The binder covers a mixed surface on ribosomal silencing factor RsfS. Strands present aromatic and aliphatic side chains alongside acidic ones, a loop offers a serine and backbone groups for hydrogen bonding, and a helical stretch adds tyrosines and leucines. All structures and binding effects described here are computed, with nothing measured at the bench.

The target sequence is: MRDFDVSSPERRPVLSADTSGRIDTDALLQLAVAAAFEVKPTSLVHLDLRGLCSFTDHFLIVSAPSARQVRAIAERIEEQLREVHIRLSHREGDLEARWILLDYSDVIIHIFDEEMRQYYDLEGLWADAPKRELVQGGSSVSLS

The starting design, a 79-residue minibinder, is: PPKVTKEEIEKMSIKELFDLMYEFHLIPMIIVYPMVKEGKTPEEVFNFARKEFGDIYDEEDAKAATYLGFILAEKKRAQ

Folding the sequences together gives this model.
Amino acid sequence: MRDFDVSSPERRPVLSADTSGRIDTDALLQLAVAAAFEVKPTSLVHLDLRGLCSFTDHFLIVSAPSARQVRAIAERIEEQLREVHIRLSHREGDLEARWILLDYSDVIIHIFDEEMRQYYDLEGLWADAPKRELVQGGSSVSLS
Amino acid sequence: PPKVTKEEIEKMSIKELFDLMYEFHLIPMIIVYPMVKEGKTPEEVFNFARKEFGDIYDEEDAKAATYLGFILAEKKRAQ
């Protein structure tokens, strides 16, 4: 089994609970993507929302094959980000785990099963947003 | 809920409307918009939101989400 690593060891972010509480958004995205891939999602998509709304800069959209996987992916992401002191602002959308939303302020993470992803069509709602599909085992992820 | 008049909402851009709907925790933007596109009535949308998400949203939130979802659909259609 080939191991997956979306974050470079030389560039691992140092995340602390300092007075600012701010985090490098690129580091947050890389950690979230790595955590999601540990639980075998069917796809990951990034949307750049800068200029299209004021409440966030990025969406991360994660597809999973079942409600159990949706919940497991959400839990893994929350656990990993908590370990580096990244606080969740808001959690929402526990529709029998067919859709879960994790609001990390500059990044909002949506986790859907396949049917709900098609139904809600966030990519169509934000069709003007630059879109990137993320893959496990590819080149390092860079958002800057 | 935000303190915004109907007249102010009617004048909002789509971007401003998205930002307002965020104050309702994004669910109104996601849950109700597809139903409006499918031709559901305001009553059907409100009843769905209350039935399926009443443990998250009270009656006032469901009314607001329904109203904003229909406004968003009108603005997107006119685009």

On the binder's helix 2, K15 and D19 meet the target loop around S54, F18 rests against target L125 and W126, and Y22 reaches target F55 and D103. The binder's helix 3 runs from the strand residues E92, W99 and L101 of the target to its helical Y119 and Y120. Each round makes an edit to the incumbent, meaning the best binder so far.

Round 1 makes the edit D19Y in helix 2, which is expected to reduce affinity. The aspartate sits against target C53 and S54 and hydrogen-bonds to both the side chain and the backbone of S54. With tyrosine, the binder has no reliably predicted placement, so the new contacts are unknown. A large ring plausibly cannot stand in for a compact carboxylate at this loop. The starting design remains the incumbent.

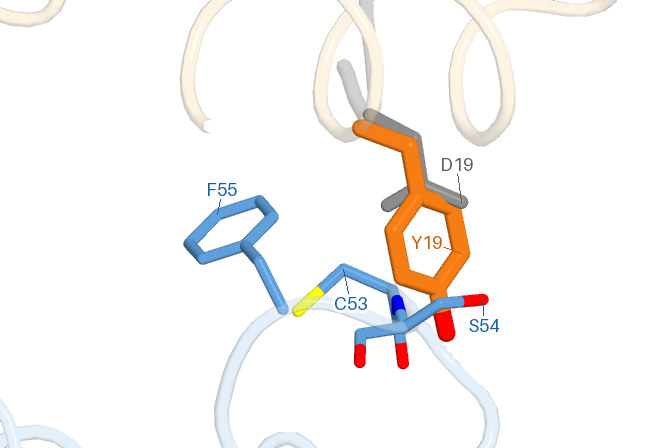
D19Y is overlaid on the earlier design's pose, with the old side chain in gray, the new one in orange, and target C53, S54 and F55 in blue. Dashes in these pictures mark polar contacts in a single prediction; some don't hold up in repeat predictions, and the text doesn't count them.

Round 2 tries F18K, also in helix 2, and is expected to enhance affinity greatly. The lysine keeps the phenylalanine's contacts with target L125 and W126 and adds a hydrogen bond to the L125 backbone. The binder also shifts, and its E38 gains a hydrogen bond to target Y119. It is tempting to credit the lysine's own bond, but the benefit may instead come from removing a rigid ring and letting the whole binder settle differently. K18 is carried forward.

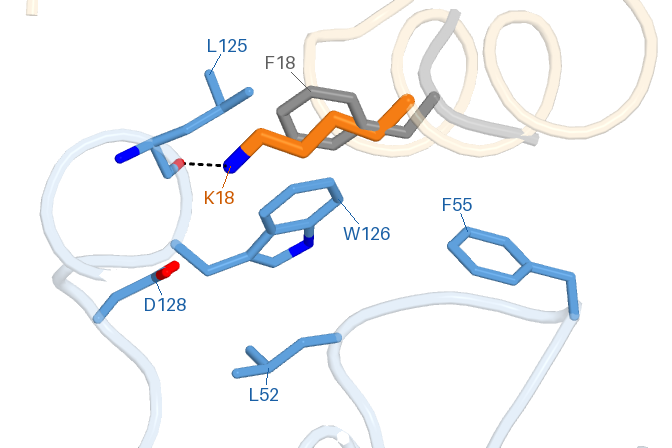
F18K is shown with target L52, F55, L125, W126 and D128.

In round 3, I27Q in helix 3 is expected to enhance affinity. Isoleucine lies against target E92, W99 and L101, with its backbone hydrogen-bonded to E92. Glutamine keeps all of this except the L101 contact and adds hydrogen bonds to the backbone of target G93 and W99, while binder L26 now reaches target F59. A side chain that does not branch next to the backbone may simply fit better here, with or without the extra bonds. Q27 joins K18 in the incumbent.

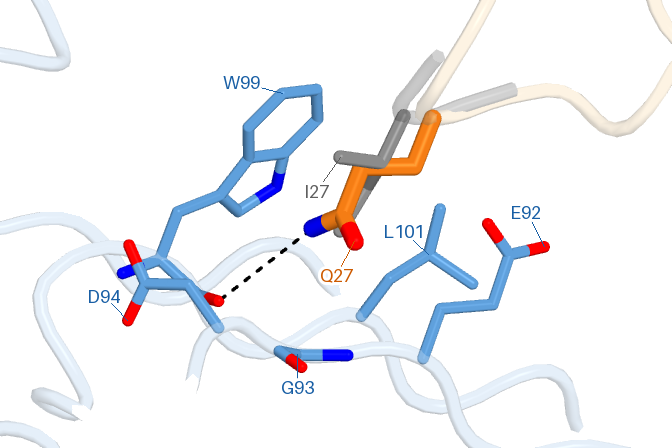
I27Q appears beside target E92, G93, D94, W99 and L101.

Round 4 brings I31L to helix 3, and the edit is expected to reduce affinity sharply. Both isomers touch target W99 and Y120, so the contacts do not explain the loss. Moving the branch point changes a side chain's shape without changing its size, which may matter beside these aromatic rings. I31 stays.

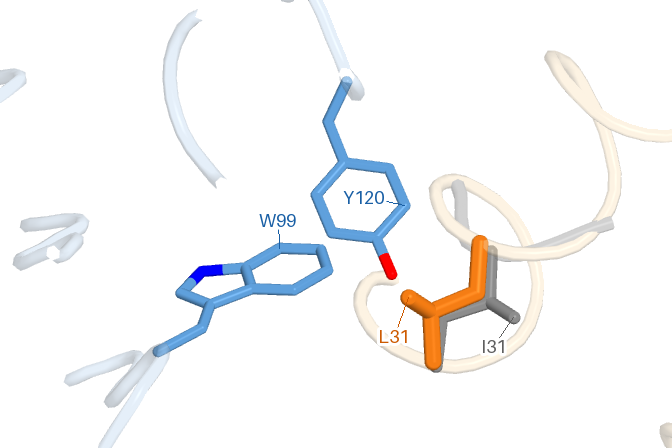
I31L is drawn with target W99 and Y120.

Round 5 makes H25V, in the binder loop just before helix 3. A large reduction in affinity is expected. Although the histidine touches target E92 in the starting design, it has no persistent target contact in the incumbent, and valine only grazes E92. The contacts leave this result unexplained, though one possibility is that valine's branching disturbs the loop that positions the next helix. The edit is dropped.

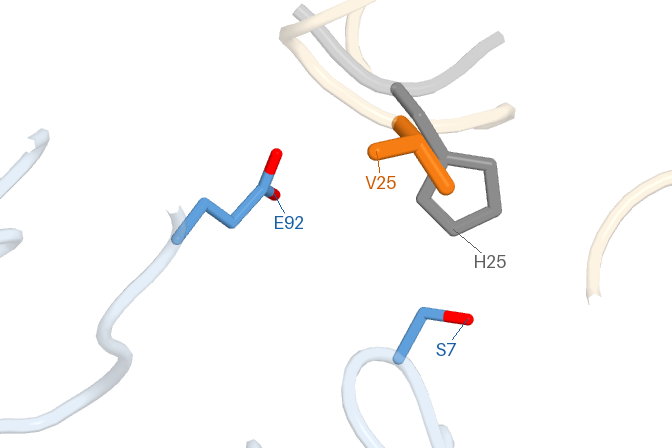
H25V is shown with target S7 and E92.

Round 6 introduces P34Q, farther along helix 3, which is expected to enhance affinity. Proline rests on target Y119 and Y120, and glutamine keeps both contacts while hydrogen-bonding to the Y119 backbone. Binder I30 also picks up target W126. Because proline lacks the backbone NH that helices use for their own hydrogen bonds, the gain could reflect a more regular helix as well as the new contacts. The incumbent now carries K18, Q27 and Q34.

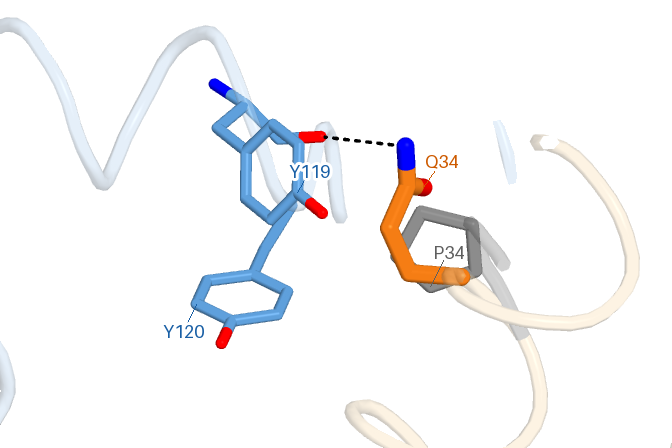
P34Q appears with target Y119 and Y120.

Round 7 returns to helix 2 with K18M, and predicted affinity is about the same. Methionine still lies against target L125 and W126 but cannot make lysine's hydrogen bond to the L125 backbone. This suggests that neither that bond nor the positive charge is the main source of the gain in round 2. The incumbent keeps K18.

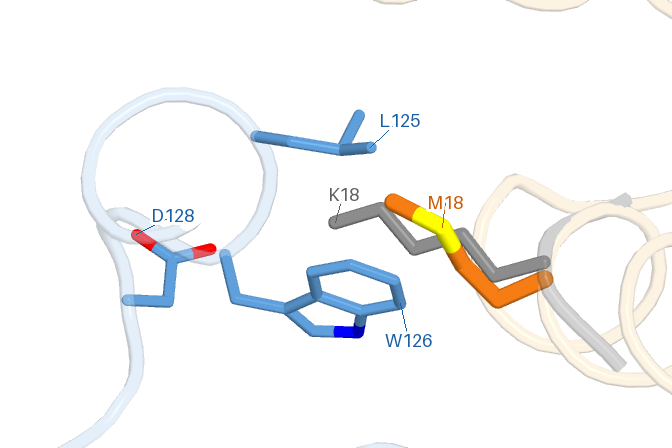
K18M is drawn beside target L125, W126 and D128.

In round 8, I30T in helix 3 is expected to leave affinity essentially unchanged. Isoleucine touches target W99, Y120, L122 and W126, whereas the smaller, more polar threonine keeps only W99. Binder M21 gains a contact with target L125, which may offset some of the lost packing. I30 is retained.

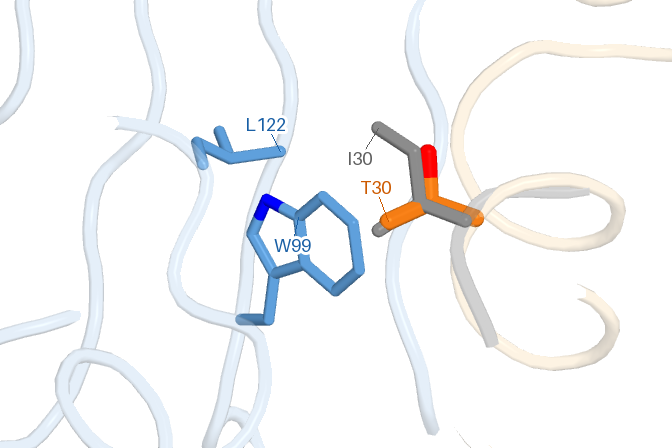
I30T is shown near target W99 and L122, with the old binder overlaid on the new pose.

Round 9 tests Y22F in helix 2, with no appreciable change in expected affinity. Tyrosine contacts target F55, D103 and I108 and hydrogen-bonds to D103. Phenylalanine, lacking the hydroxyl, touches only F55. The bond appears dispensable, perhaps because water can satisfy the aspartate about as well. Y22 stays.

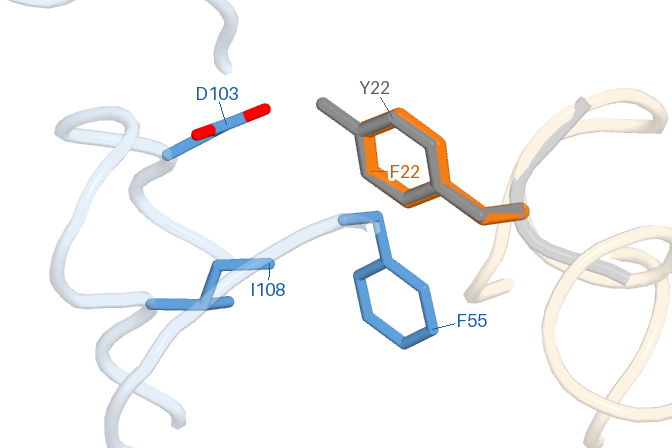
Y22F appears beside target F55, D103 and I108.

Round 10 makes K15N, earlier in helix 2, and predicted affinity holds steady. Lysine stretches along target L52 and C53 and hydrogen-bonds to S54, while the shorter asparagine just brushes L52. Those lysine contacts seem to add little, possibly because pinning down a flexible side chain has a cost of its own. The incumbent is unchanged.

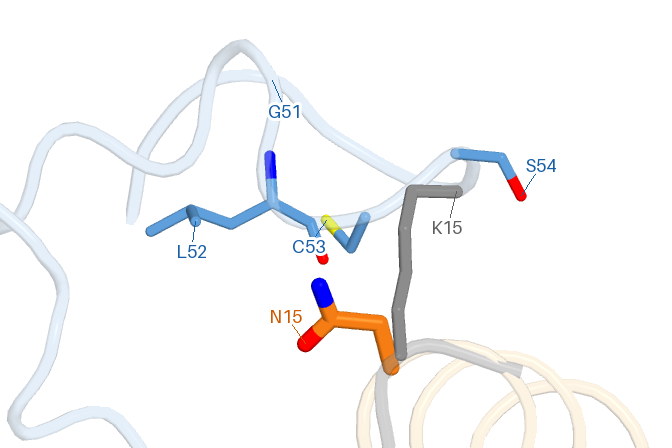
K15N is drawn with target G51, L52, C53 and S54.

The edit in round 11, L26A in helix 3, is expected to reduce affinity. Leucine nestles against target F55, F59 and L101, but alanine makes only glancing contact with target E92 and L101. Although binder Q27 gains target L101, binder Y22 loses its packing against target D103 and binder I30 loses target W126. The likely problem is that a methyl group leaves this hydrophobic patch underfilled. L26 stays.

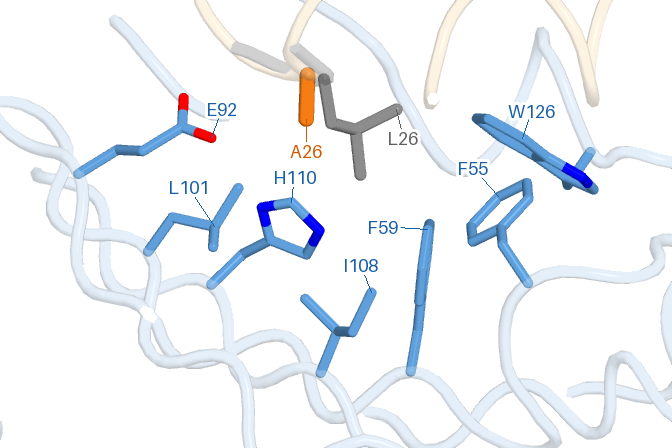
L26A is shown among target F55, F59, E92, L101 and nearby residues.

Round 12 tries L26I at the same position, and expected affinity is level with the incumbent's. Of leucine's target partners, isoleucine keeps L101 and loses F55 and F59, while binder Q27 again picks up L101. Taken with the alanine result, this suggests that enough hydrophobic bulk matters more than touching those particular rings. The leucine is kept.

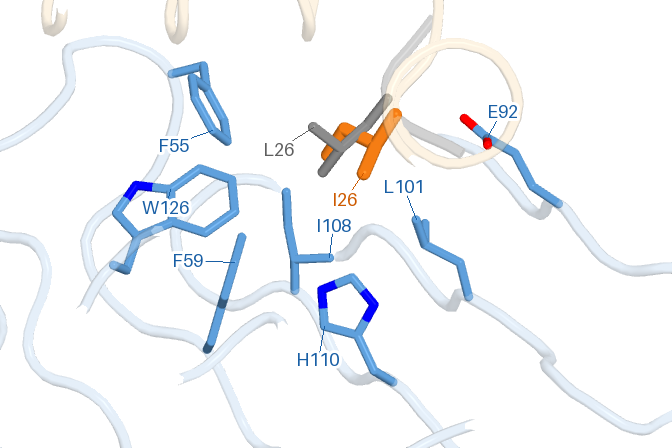
L26I appears among target F55, F59, E92, L101 and nearby residues.

Round 13 puts Y22V into helix 2, a change expected to reduce affinity. Valine still touches target F55 but gives up target D103 and I108, and binder L26 loses its own contact with F55. Phenylalanine sheds the same direct contacts without penalty, so their loss is an unlikely explanation. Valine's short reach, or branching that suits helices poorly, may unsettle the local packing. The edit is set aside.

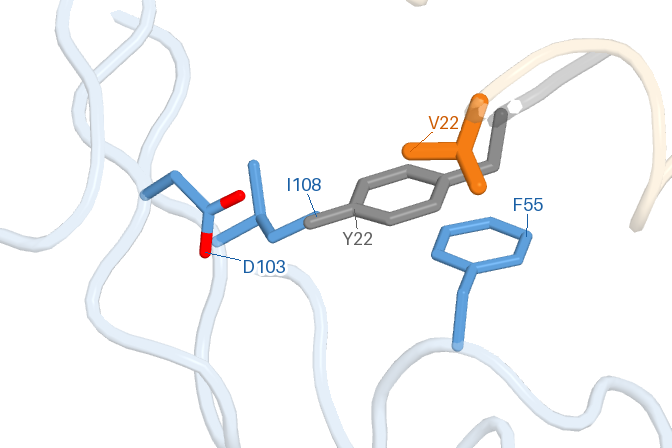
Y22V is drawn beside target F55, D103 and I108.

With K18A in helix 2, round 14 leaves predicted affinity about where it is. Alanine loses lysine's hold on target L125 and W126 and only skims target L52, C53 and F55. Binder K15 also loses its hydrogen bond to target S54. Since lysine, methionine and alanine all fare alike, the large gain in round 2 probably comes from removing phenylalanine. K18 remains.

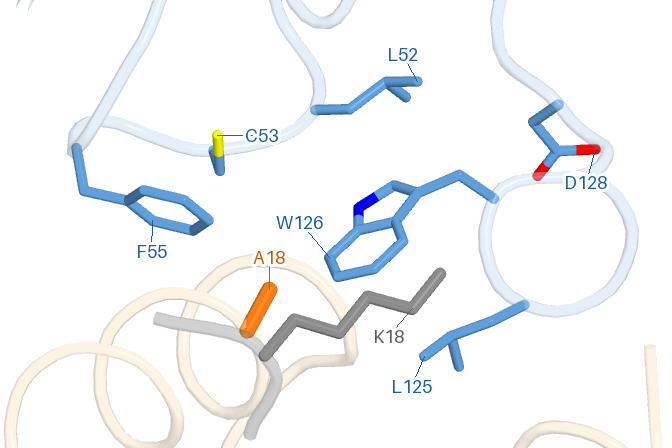
K18A is shown with target L52, C53, F55, L125, W126 and D128.

Round 15 makes Q27R in helix 3, with little expected effect on affinity. Glutamine's hydrogen bonds to target E92, G93 and W99 disappear, but arginine lies against those same residues and forms a salt bridge with target D94. A positive charge suits this acidic neighborhood, yet the new pairing may do no more than replace what is lost. Q27 stays.

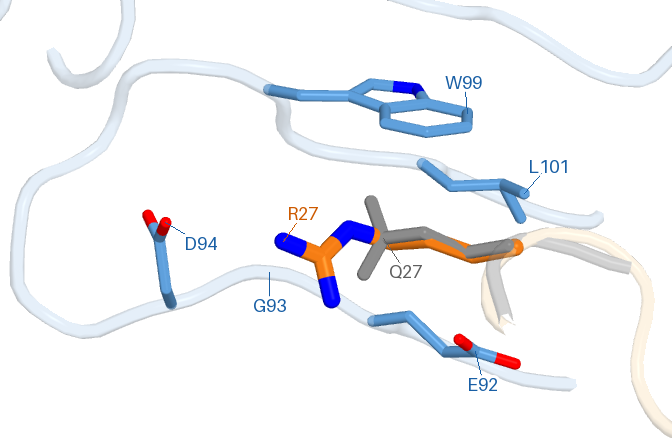
Q27R appears with target E92, G93, D94, W99 and L101.

In round 16, Y22E in helix 2 is expected to neither enhance nor reduce affinity noticeably. Glutamate keeps the contact with target F55, loses tyrosine's other contacts and puts a negative charge near target D103, which would ordinarily be unfavorable. Binder M21 gains target L125 and may compensate. Like phenylalanine and unlike valine, glutamate extends from the helix before it branches, which may be why it is tolerated. The incumbent keeps Y22.

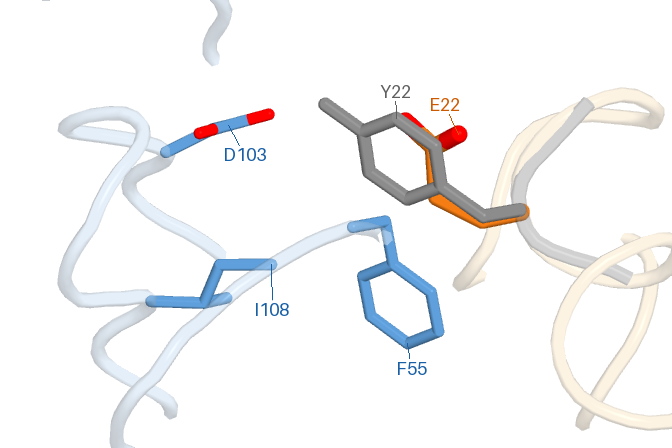
Y22E is drawn with target F55, D103 and I108.

Round 17 tries Q27L in helix 3, and computed affinity is roughly unchanged. Leucine retains the backbone hydrogen bond to target E92 and the contacts with E92 and W99, adds target L101, and forfeits glutamine's bonds to the target backbone. Binder I30 loses target W126. Because a nonpolar residue matches glutamine, the gain in round 3 seems to owe more to removing isoleucine's shape than to adding polarity. Q27 is retained.

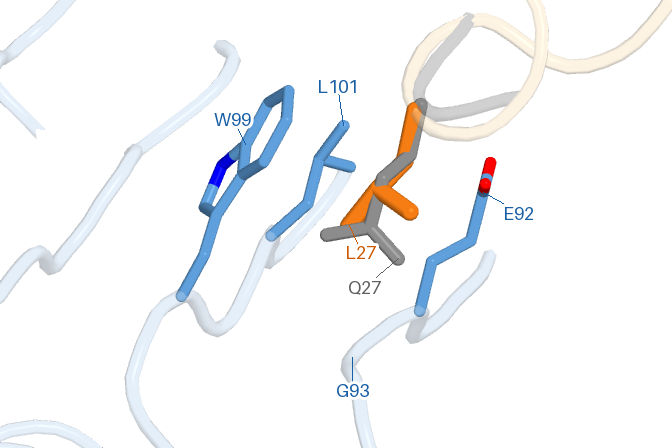
Q27L is shown beside target E92, G93, W99 and L101.

The best design overall combines F18K, I27Q and P34Q. Its interface is predicted with confidence, and together these edits are expected to enhance affinity greatly over the start.

Its sequence is: PPKVTKEEIEKMSIKELKDLMYEFHLQPMIIVYQMVKEGKTPEEVFNFARKEFGDIYDEEDAKAATYLGFILAEKKRAQ

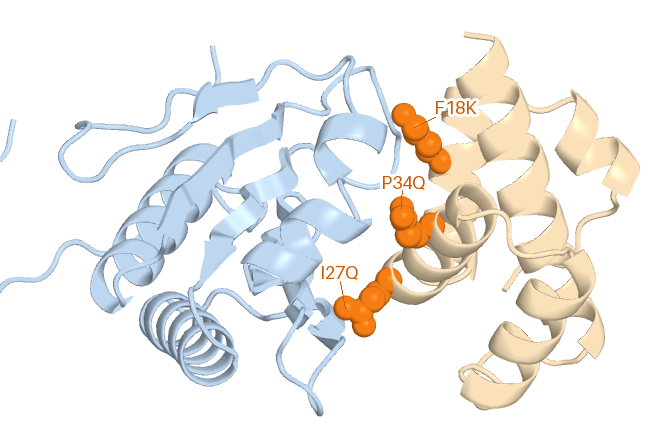
The whole final complex is shown with the target in pale blue, the binder in pale orange, and the side chains that differ from the start as orange spheres.

Against this face of RsfS, the predictions favor a binder that meets the target's S54 loop with a compact hydrogen-bonding residue, D19, and covers the patch around target L101 with leucine or isoleucine at position 26. Near target Y119 and Y120, they favor isoleucine at binder position 31 and glutamine over proline at 34. They also favor keeping H25 in the binder's loop, despite its lack of a lasting contact.

Elsewhere on the binder, shape seems to count for more than any particular hydrogen bond. Position 18 accepts lysine, methionine or alanine, position 22 accepts tyrosine, phenylalanine or glutamate, and position 27 accepts glutamine, arginine or leucine. Asparagine at 15 and threonine at 30 are also tolerated, though each alternative is tested only on its own. The predictions argue most strongly against phenylalanine at 18, valine at 25 and leucine at 31, and they also disfavor tyrosine at 19, valine at 22, alanine at 26 and isoleucine at 27.